The target is enoyl-CoA hydratase from Aerococcus.

Target sequence: MEEKQNQKRRFQVGDTFSTTESFRERDIMLYMGVTDDHNPLYLPGREGAQIPPIALIGAVTRTVSGQFPGPNSDLVELNFTINNPIYHHVTLTFHFEILRVDELKGYLTIHVITNNETTGEKNVMDAMITVLPQYMDH

Starting nanobody, numbered sequentially along the chain: QVQLQESGGGLVQAGGSLRLSCAASAALSEFVYMGWYRQAPGKERAAAAAAFRNGRTFAADSVKGRFTISRDNAKNTVYLQMNSLKPEDTAVYYCAARSLDDGLKTYWGQGTQVTVSS

Structure prediction before any mutation:
């Protein structure tokens, strides 16, 4: 019987994953609503409106939970920096790379680089995360 | 295509110091990070320390406080100052630079041996 990929996967230094995200104005308003963060910088329609940082963090954590490393992964540390302003109506690609695998405890250190495909700006956001992936029991 | 030229490895007694250098054929601003991976016998290659374009640095827990990474943008060079060396630091050290291009390609040096005798 074939096993689900995440249940058997062993991650290695140099493993990568990429995902692409666009934020609709509806999604930006939902982020602002659930966080009660009404910073005018984020308001759709404002000249120079920026994507709220929580939406960028959400794309990272959703990827951790869903795909890399995947379901049941425990995010234990996140450090991120926005290097350039990220405005509405852009497409972003998030690139994940494993820099370190703790063989004894199973923690992964993952570097995340975000590129703005719409403007051509690279490395607009940069993150370092620590994750404990869920491996299948043996 | 980017070339990386490493130098500074060698044999040293425990407690000693070494400084590794890695010169890139391109401006350092073209890389997301430059740094050093190491591979000890029988172990997987792992990042030891890295200097990021945005000023962040990374150091593995095993080398924190002992290894310092720095950049010289005018010379397109990163340095790894390794102090208080221990026998477990014995490894081949590879310079790595991750490009900002579409593929985020990683360029590698040829490796330099660091050996720490007890």
């Amino acid at each position: 019987m074939e096993e689900k990929q995440n249940q058997k996967r062993r991650f290695q230094v140099g493993d990568t994953f990429s995902t692409t995200e666009s934020f609709r104005e509806r999604d930006i308003m939902l982020y602002m609503g659930v966080t009660d963060d009404h910073n005018p910088l984020y308001l759709p329609g404002r000249e120079g409106a920026q994507i709220p940082p929580i939406a960028l963090i959400g794309a990272v954590t959703r990827t951790v939970s869903g795909q890399f490393p995947g379901p049941n992964s425990d995010l234990v540390e996140l450090n991120f920096t926005i290097n350039n302003p990220i405005y509405h109506h852009v497409t972003l690609t998030f690139h994940f790379e494993i820099l370190r695998v703790d063989e004894l405890k199973g923690y992964l250190t993952i570097h995340v680089i975000t590129n703005n495909e719409t403007t051509g700006e690279k490395n607009v956001m940069d993150a370092m995360i620590t994750v404990l992936p869920q491996y299948m029991d043996h | 295509q980017v070339q990386l030229q490493e130098s500074g490895g060698g044999l040293v007694q425990a407690g000693g110091s070494l400084r590794l250098s890695c010169a890139a054929s391109a401006a350092l601003s073209e890389f997301v990070y430059m740094g050093w991976y190491r591979q000890a016998p029988g172990k997987e290659r792992a990042a030891a320390a890295a200097a990021f374009r945005n000023g962040r640095t990374f150091a593995a827990d095993s080398v924190k406080g002992r290894f310092t990474i720095s950049r010289d943008n005018a010379k397109n060079t990163v340095y790894l100052q390794m102090n208080s060396l221990k026998p477990e630091d014995t490894a081949v050290y590879y310079c790595a630079a991750r490009s900002l291009d579409d593929g985020l390609k990683t360029y590698w040096g040829q490796g330099t041996q660091v050996t720490v005798s007890s």

Every structure and outcome here is a computed prediction, not a measurement.

What do L28N, R56N and L104R do to the nanobody? L28 has no steady contact, R56 hydrogen-bonds to target T81 and salt-bridges D126, and L104 rests on target H95 and I113. The modelled interaction gets much weaker, and no reliable pose emerges. Losing the salt bridge or burying a charge at 104 could each contribute.

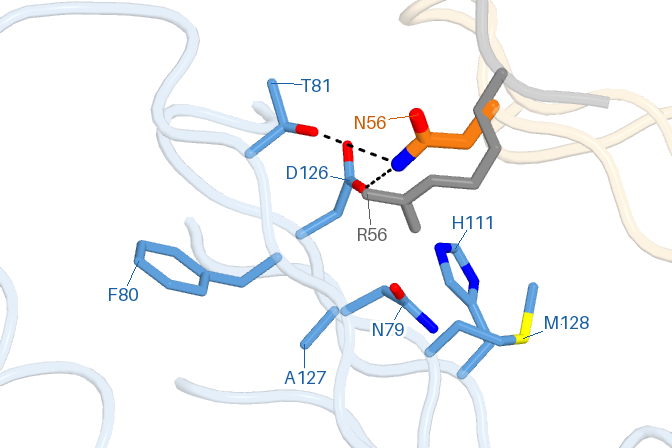
R56N near target T81, D126 and M128, with the old side chain gray, the new one orange and target residues blue. These views use one predicted model apiece and draw its polar contacts as dashes; the discussion ignores those that don't recur across predictions.

What about T106H, where the CDR3 threonine only grazes target E97? The modelled interaction gets stronger, and this becomes the parent sequence. H106 lies against E97 and hydrogen-bonds to it, probably because histidine reaches a carboxylate that the shorter threonine cannot.

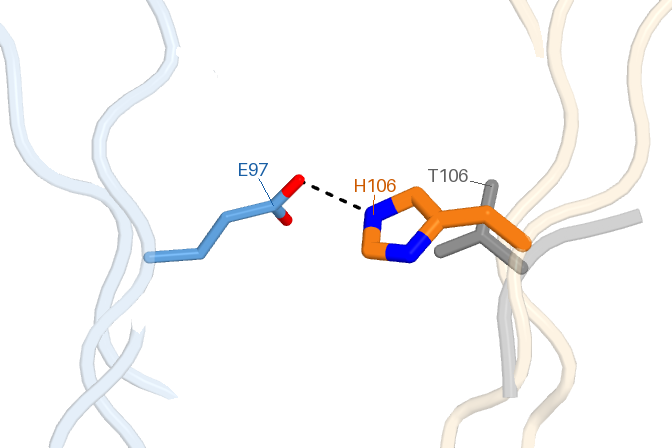
T106H beside target E97.

How do V32H and R98H fare? Both original residues touch target I113, and R98 also salt-bridges E97. The modelled interaction is far weaker, with no dependable pose. Histidine is mostly uncharged, so it may fail to replace arginine opposite E97, and it may suit I113 less than valine does.

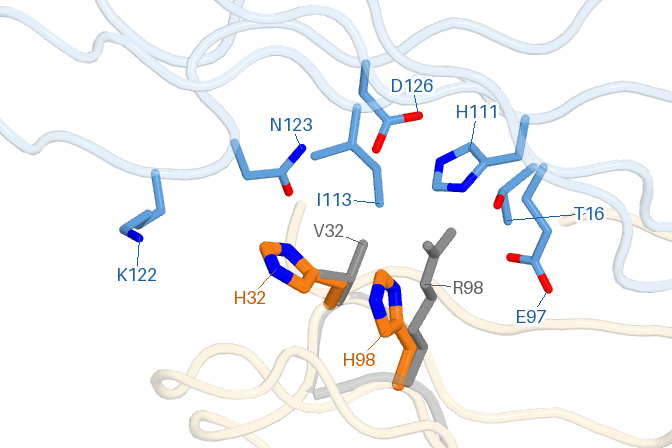
V32H and R98H laid onto the parent's pose, near target E97 and I113.

What happens with R98K and L100F, given that R98 meets target E97 and I113 while L100 leans on target K122? This design has a weaker modelled interaction. K98 keeps the salt bridge and F100 spreads across target I113, K122 and N123, but framework A47 loses its backbone hydrogen bond to target L99. The bulky ring may shift the whole nanobody.

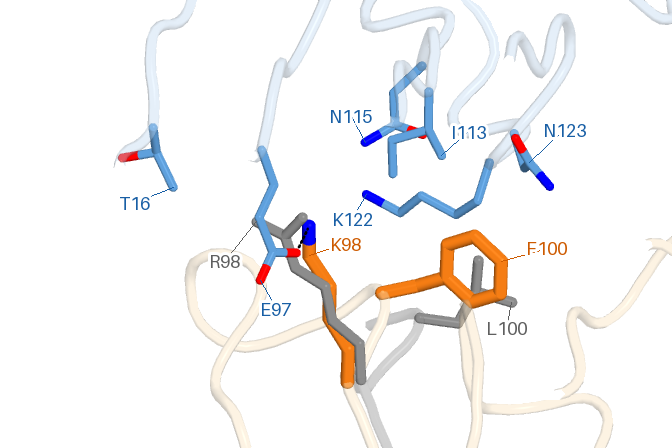
R98K and L100F near target E97, I113, K122 and N123.

And Y33R alone, replacing a CDR1 tyrosine that hydrogen-bonds to target E97 and rests on L99? The modelled interaction weakens. R33 salt-bridges E97, stays on L99 and hydrogen-bonds to target H111, yet the nanobody's A47 again comes away from L99. In this setting, the local gains seem not to repay the lost backbone pairing.

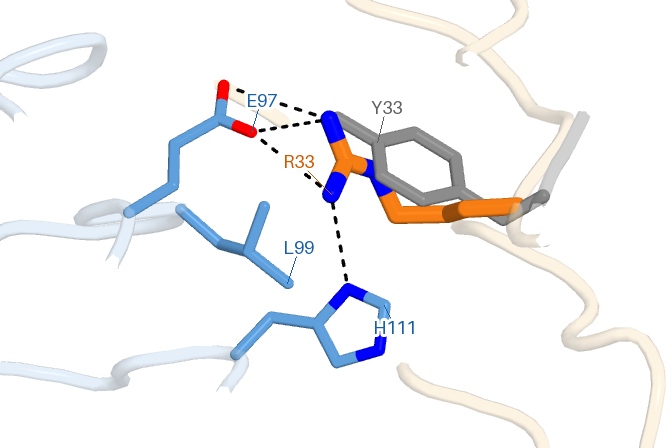
Y33R with target E97, L99 and H111.

What follows from F52Y and L104V, when F52 covers target H111 and M128, and L104 covers H95 and I113? The modelled interaction becomes much weaker, and the nanobody has no convincing placement. A hydroxyl may fit poorly at 52, or valine may fall short at 104.

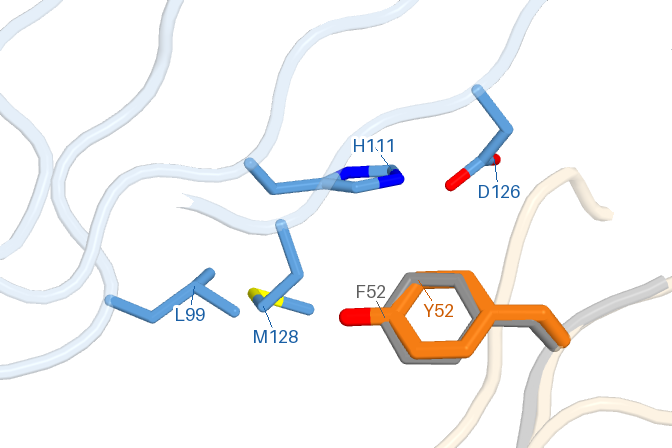
F52Y laid onto the parent's pose, near target H111 and M128.

How does the design respond to R53D and R98Y? R53 has no lasting contact, whereas R98 pairs with target E97 and touches I113. A far weaker modelled interaction results, without a trustworthy pose. Two positive charges vanish and a negative one appears, plausibly a poor match for a surface bearing E97 and D126.

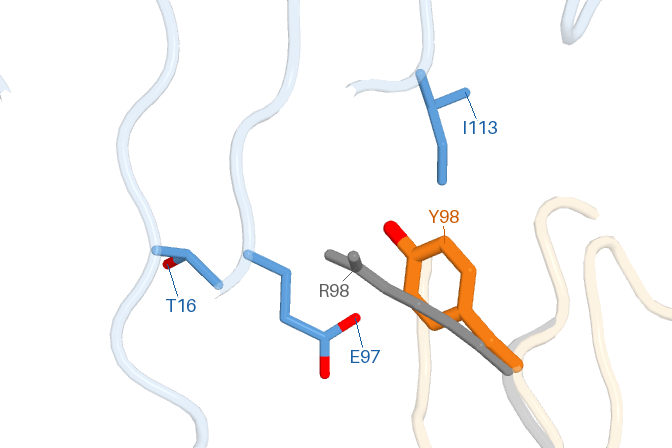
R98Y laid onto the parent's pose, near target E97 and I113.

What if F52L, R56N and L104G come together? F52 sits on target H111 and M128, R56 bonds to T81 and D126, and L104 sits on H95 and I113. The modelled interaction weakens sharply, and the pose is uncertain. All three side chains shrink, probably leaving less surface covered, though their shares cannot be separated.

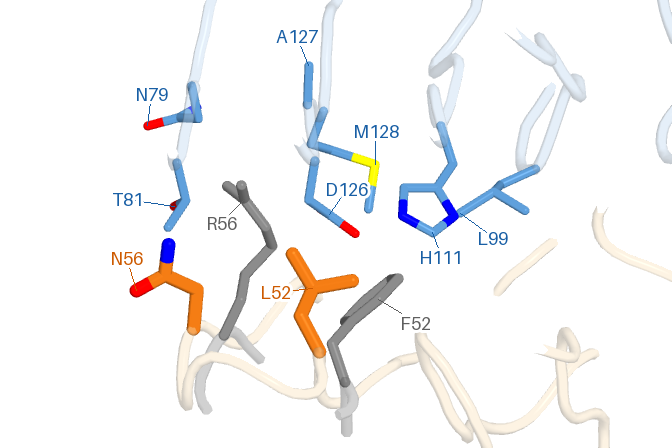
F52L and R56N near target T81, H111, D126 and M128.

What about R98K with D101E, where R98 engages target E97 and I113, and D101 just brushes target K122? The modelled interaction strengthens, and both changes join the parent sequence. K98 retains the E97 salt bridge, while E101 settles against K122. Glutamate's extra reach toward that lysine may help, though neither change is tested alone.

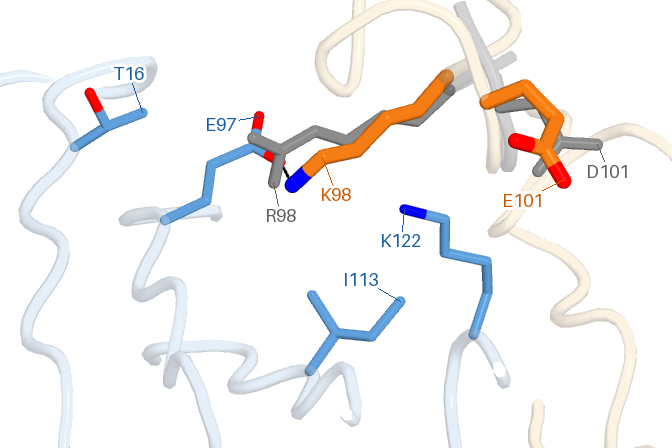
R98K and D101E near target E97 and K122.

Where do R53Q and H106K lead, with R53 skimming target N123 and H106 hydrogen-bonded to target E97? They give a stronger modelled interaction and are carried forward. Q53 remains peripheral, but K106 forms a salt bridge with E97, a plausible source of the gain. Elsewhere, the nanobody's A46 and A47 engage target R100, and its N54 hydrogen-bonds to target N83.

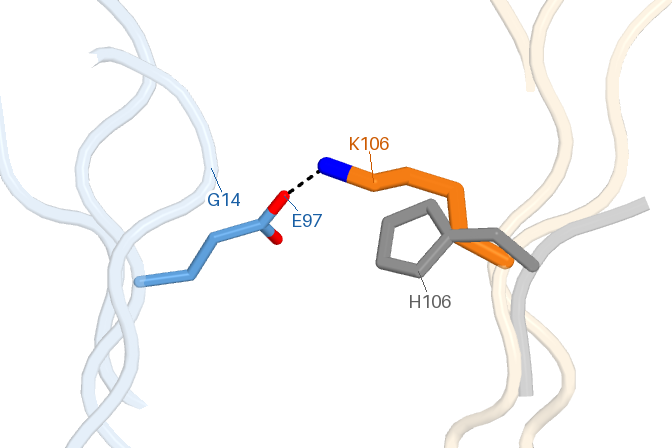
H106K near target G14 and E97.

What is the effect of F58V and L100V? In CDR2, F58 spans target R100, T109 and M128, while L100 in CDR3 touches target K122. The modelled interaction gets much weaker. V100 still meets K122, but V58 keeps only M128, and the nanobody's A47 loses its pairing with target L99. Valine seems too small to cover the patch under 58.

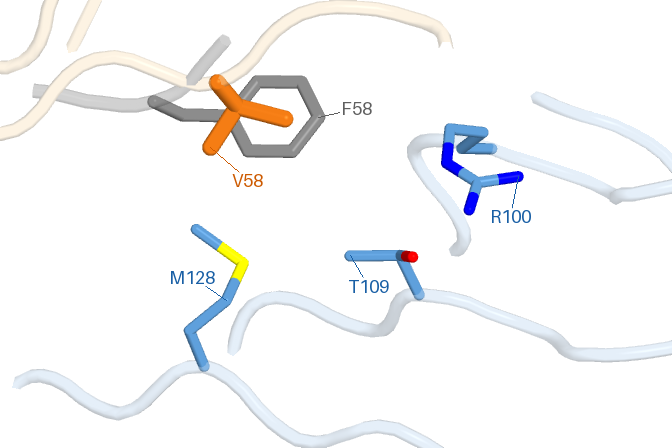
F58V with target R100, T109 and M128.

How do R56N and E101D compare with the parent sequence? There, R56 contacts target N79, T81, D126 and M128, and E101 lies on target K122. The modelled interaction is far weaker. N56 hardly reaches T81, D101 hardly reaches K122, and the nanobody's A46 and A47 release target R100. Shortening both side chains may loosen two separate parts of the interface.

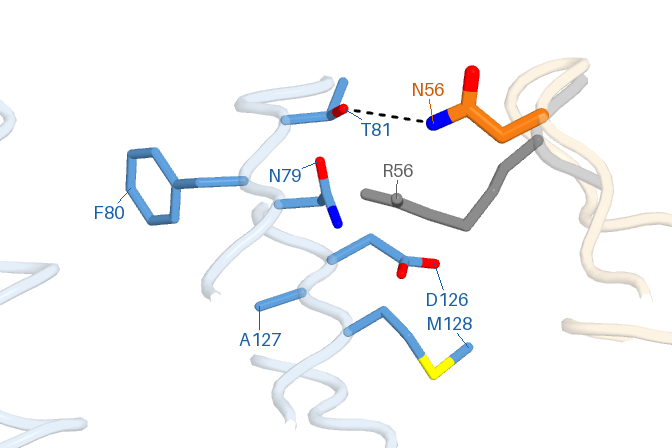
R56N near target N79, T81, D126 and M128.

What comes of Y33R, Q53R and R56N? Y33 meets target E97 and L99, Q53 grazes N123, and R56 has its polar links to N79, T81 and D126. The modelled interaction gets weaker. R33 salt-bridges E97 and hydrogen-bonds to target H111, and R53 stays marginal. N56 makes only faint contact, and neighbouring N54 loses target N83 and D126, so a looser CDR2 may be the cost.

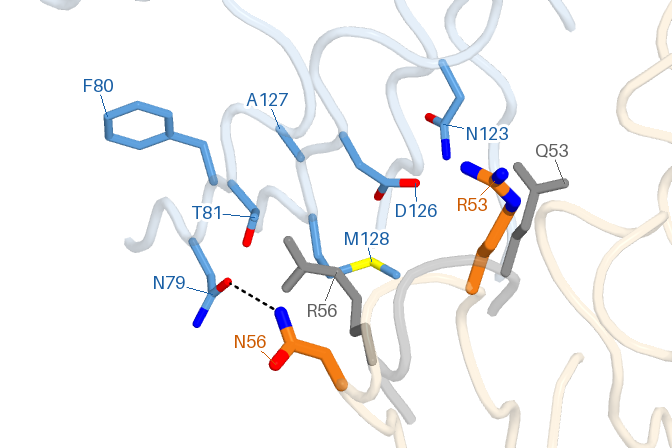
Q53R and R56N near target T81, N123 and D126.

And if Y33R and Q53R come with F58W instead, replacing the ring on target R100, T109 and M128? The modelled interaction gets stronger, and all three enter the parent sequence. R33 again engages E97, L99 and H111, this time with the nanobody's A47 pairing intact. W58 covers the same residues as F58, perhaps more fully. Since Y33R alone weakened an earlier design, its value may depend on its surroundings.

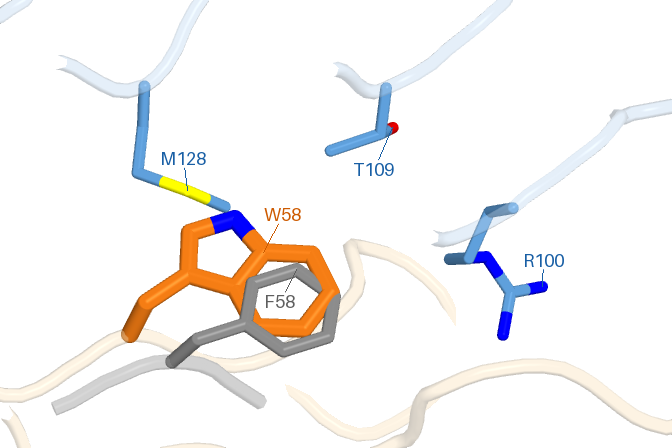
F58W with target R100, T109 and M128.

What do K98H and L104W bring, where K98 salt-bridges target E97 and touches I113, and L104 lies on H95 and I113? They leave the modelled interaction much weaker. W104 keeps leucine's partners, but H98 scarcely meets E97, and the nanobody's E101 leaves target K122. The missing salt bridge is a likely cause, although tryptophan's bulk may also displace CDR3.

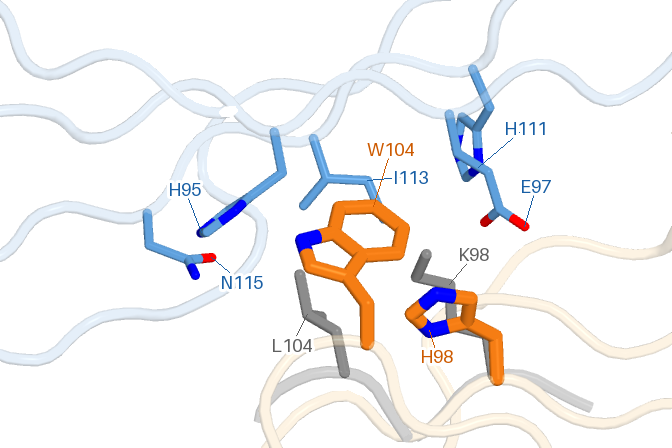
K98H and L104W near target H95, E97 and I113.

What does R56N do by itself, now that R56 only brushes target N79 and T81? The modelled interaction stays about the same, and the parent sequence keeps arginine. N56 hydrogen-bonds to T81. With the D126 salt bridge already absent, there is apparently little to lose, which need not have held in earlier designs.

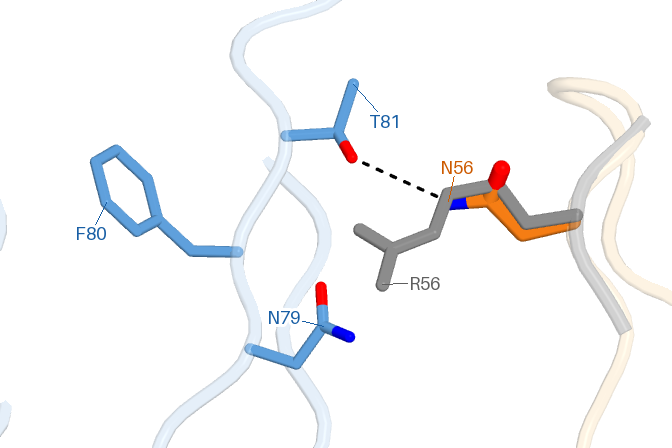
R56N near target N79, F80 and T81.

How about K98L, L100E and L104D? K98 meets target E97 and I113, L100 touches K122, and L104 rests on H95 and I113. The modelled interaction weakens greatly. E100 stays on K122, but L98 makes only glancing contacts and D104 has no steady partner. Removing a positive charge near E97 and putting an acid by hydrophobic I113 probably both hurt.

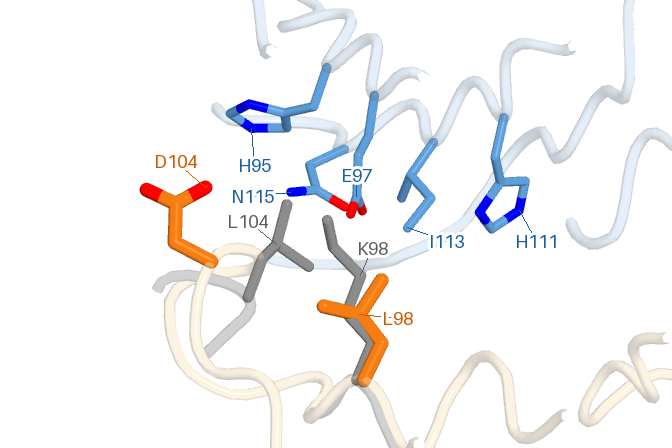
K98L and L104D near target H95, E97 and I113.

Which design is best overall? It carries Y33R, F58W, R98K, D101E and T106K, with position 53 back at its original arginine. Its modelled interaction is far stronger than the starting nanobody's, and its interface is predicted with confidence.

Its sequence: QVQLQESGGGLVQAGGSLRLSCAASAALSEFVRMGWYRQAPGKERAAAAAAFRNGRTWAADSVKGRFTISRDNAKNTVYLQMNSLKPEDTAVYYCAAKSLEDGLKKYWGQGTQVTVSS

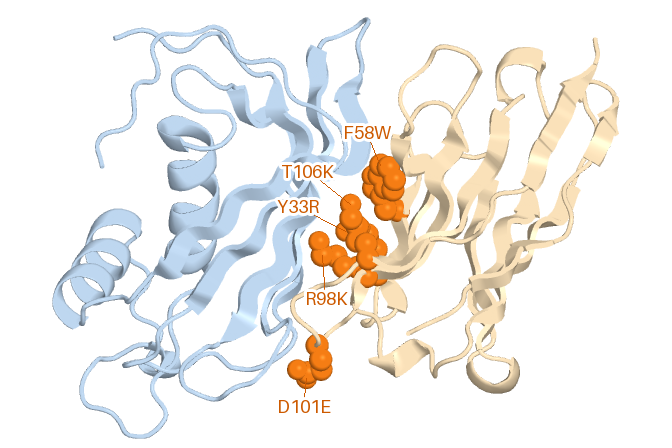
The whole final complex, with the target pale blue, the nanobody pale orange and side chains differing from the start as orange spheres.

So what does this target want from a binder? The predictions favor long, positive side chains around target E97, supplied by the nanobody's R33, K98 and K106. Every design lacking lysine or arginine at 98 has a much weaker modelled interaction, though each has other changes too. Arginine at 33 is favored only in company.

They also favor hydrophobic cover: F52 on target H111 and M128, a large aromatic at 58 over R100, T109 and M128, and V32 and L104 on I113. Beside target K122, leucine at 100 and glutamate at 101 are the preferred pair. Position 53 contributes little contact, and 56 tolerates asparagine in the best design.

The things to avoid, on these predictions, are smaller side chains at 52 and 58, charge at 104, and changes that pull the nanobody's A47 backbone away from target L99, since new side-chain contacts never made up for that loss.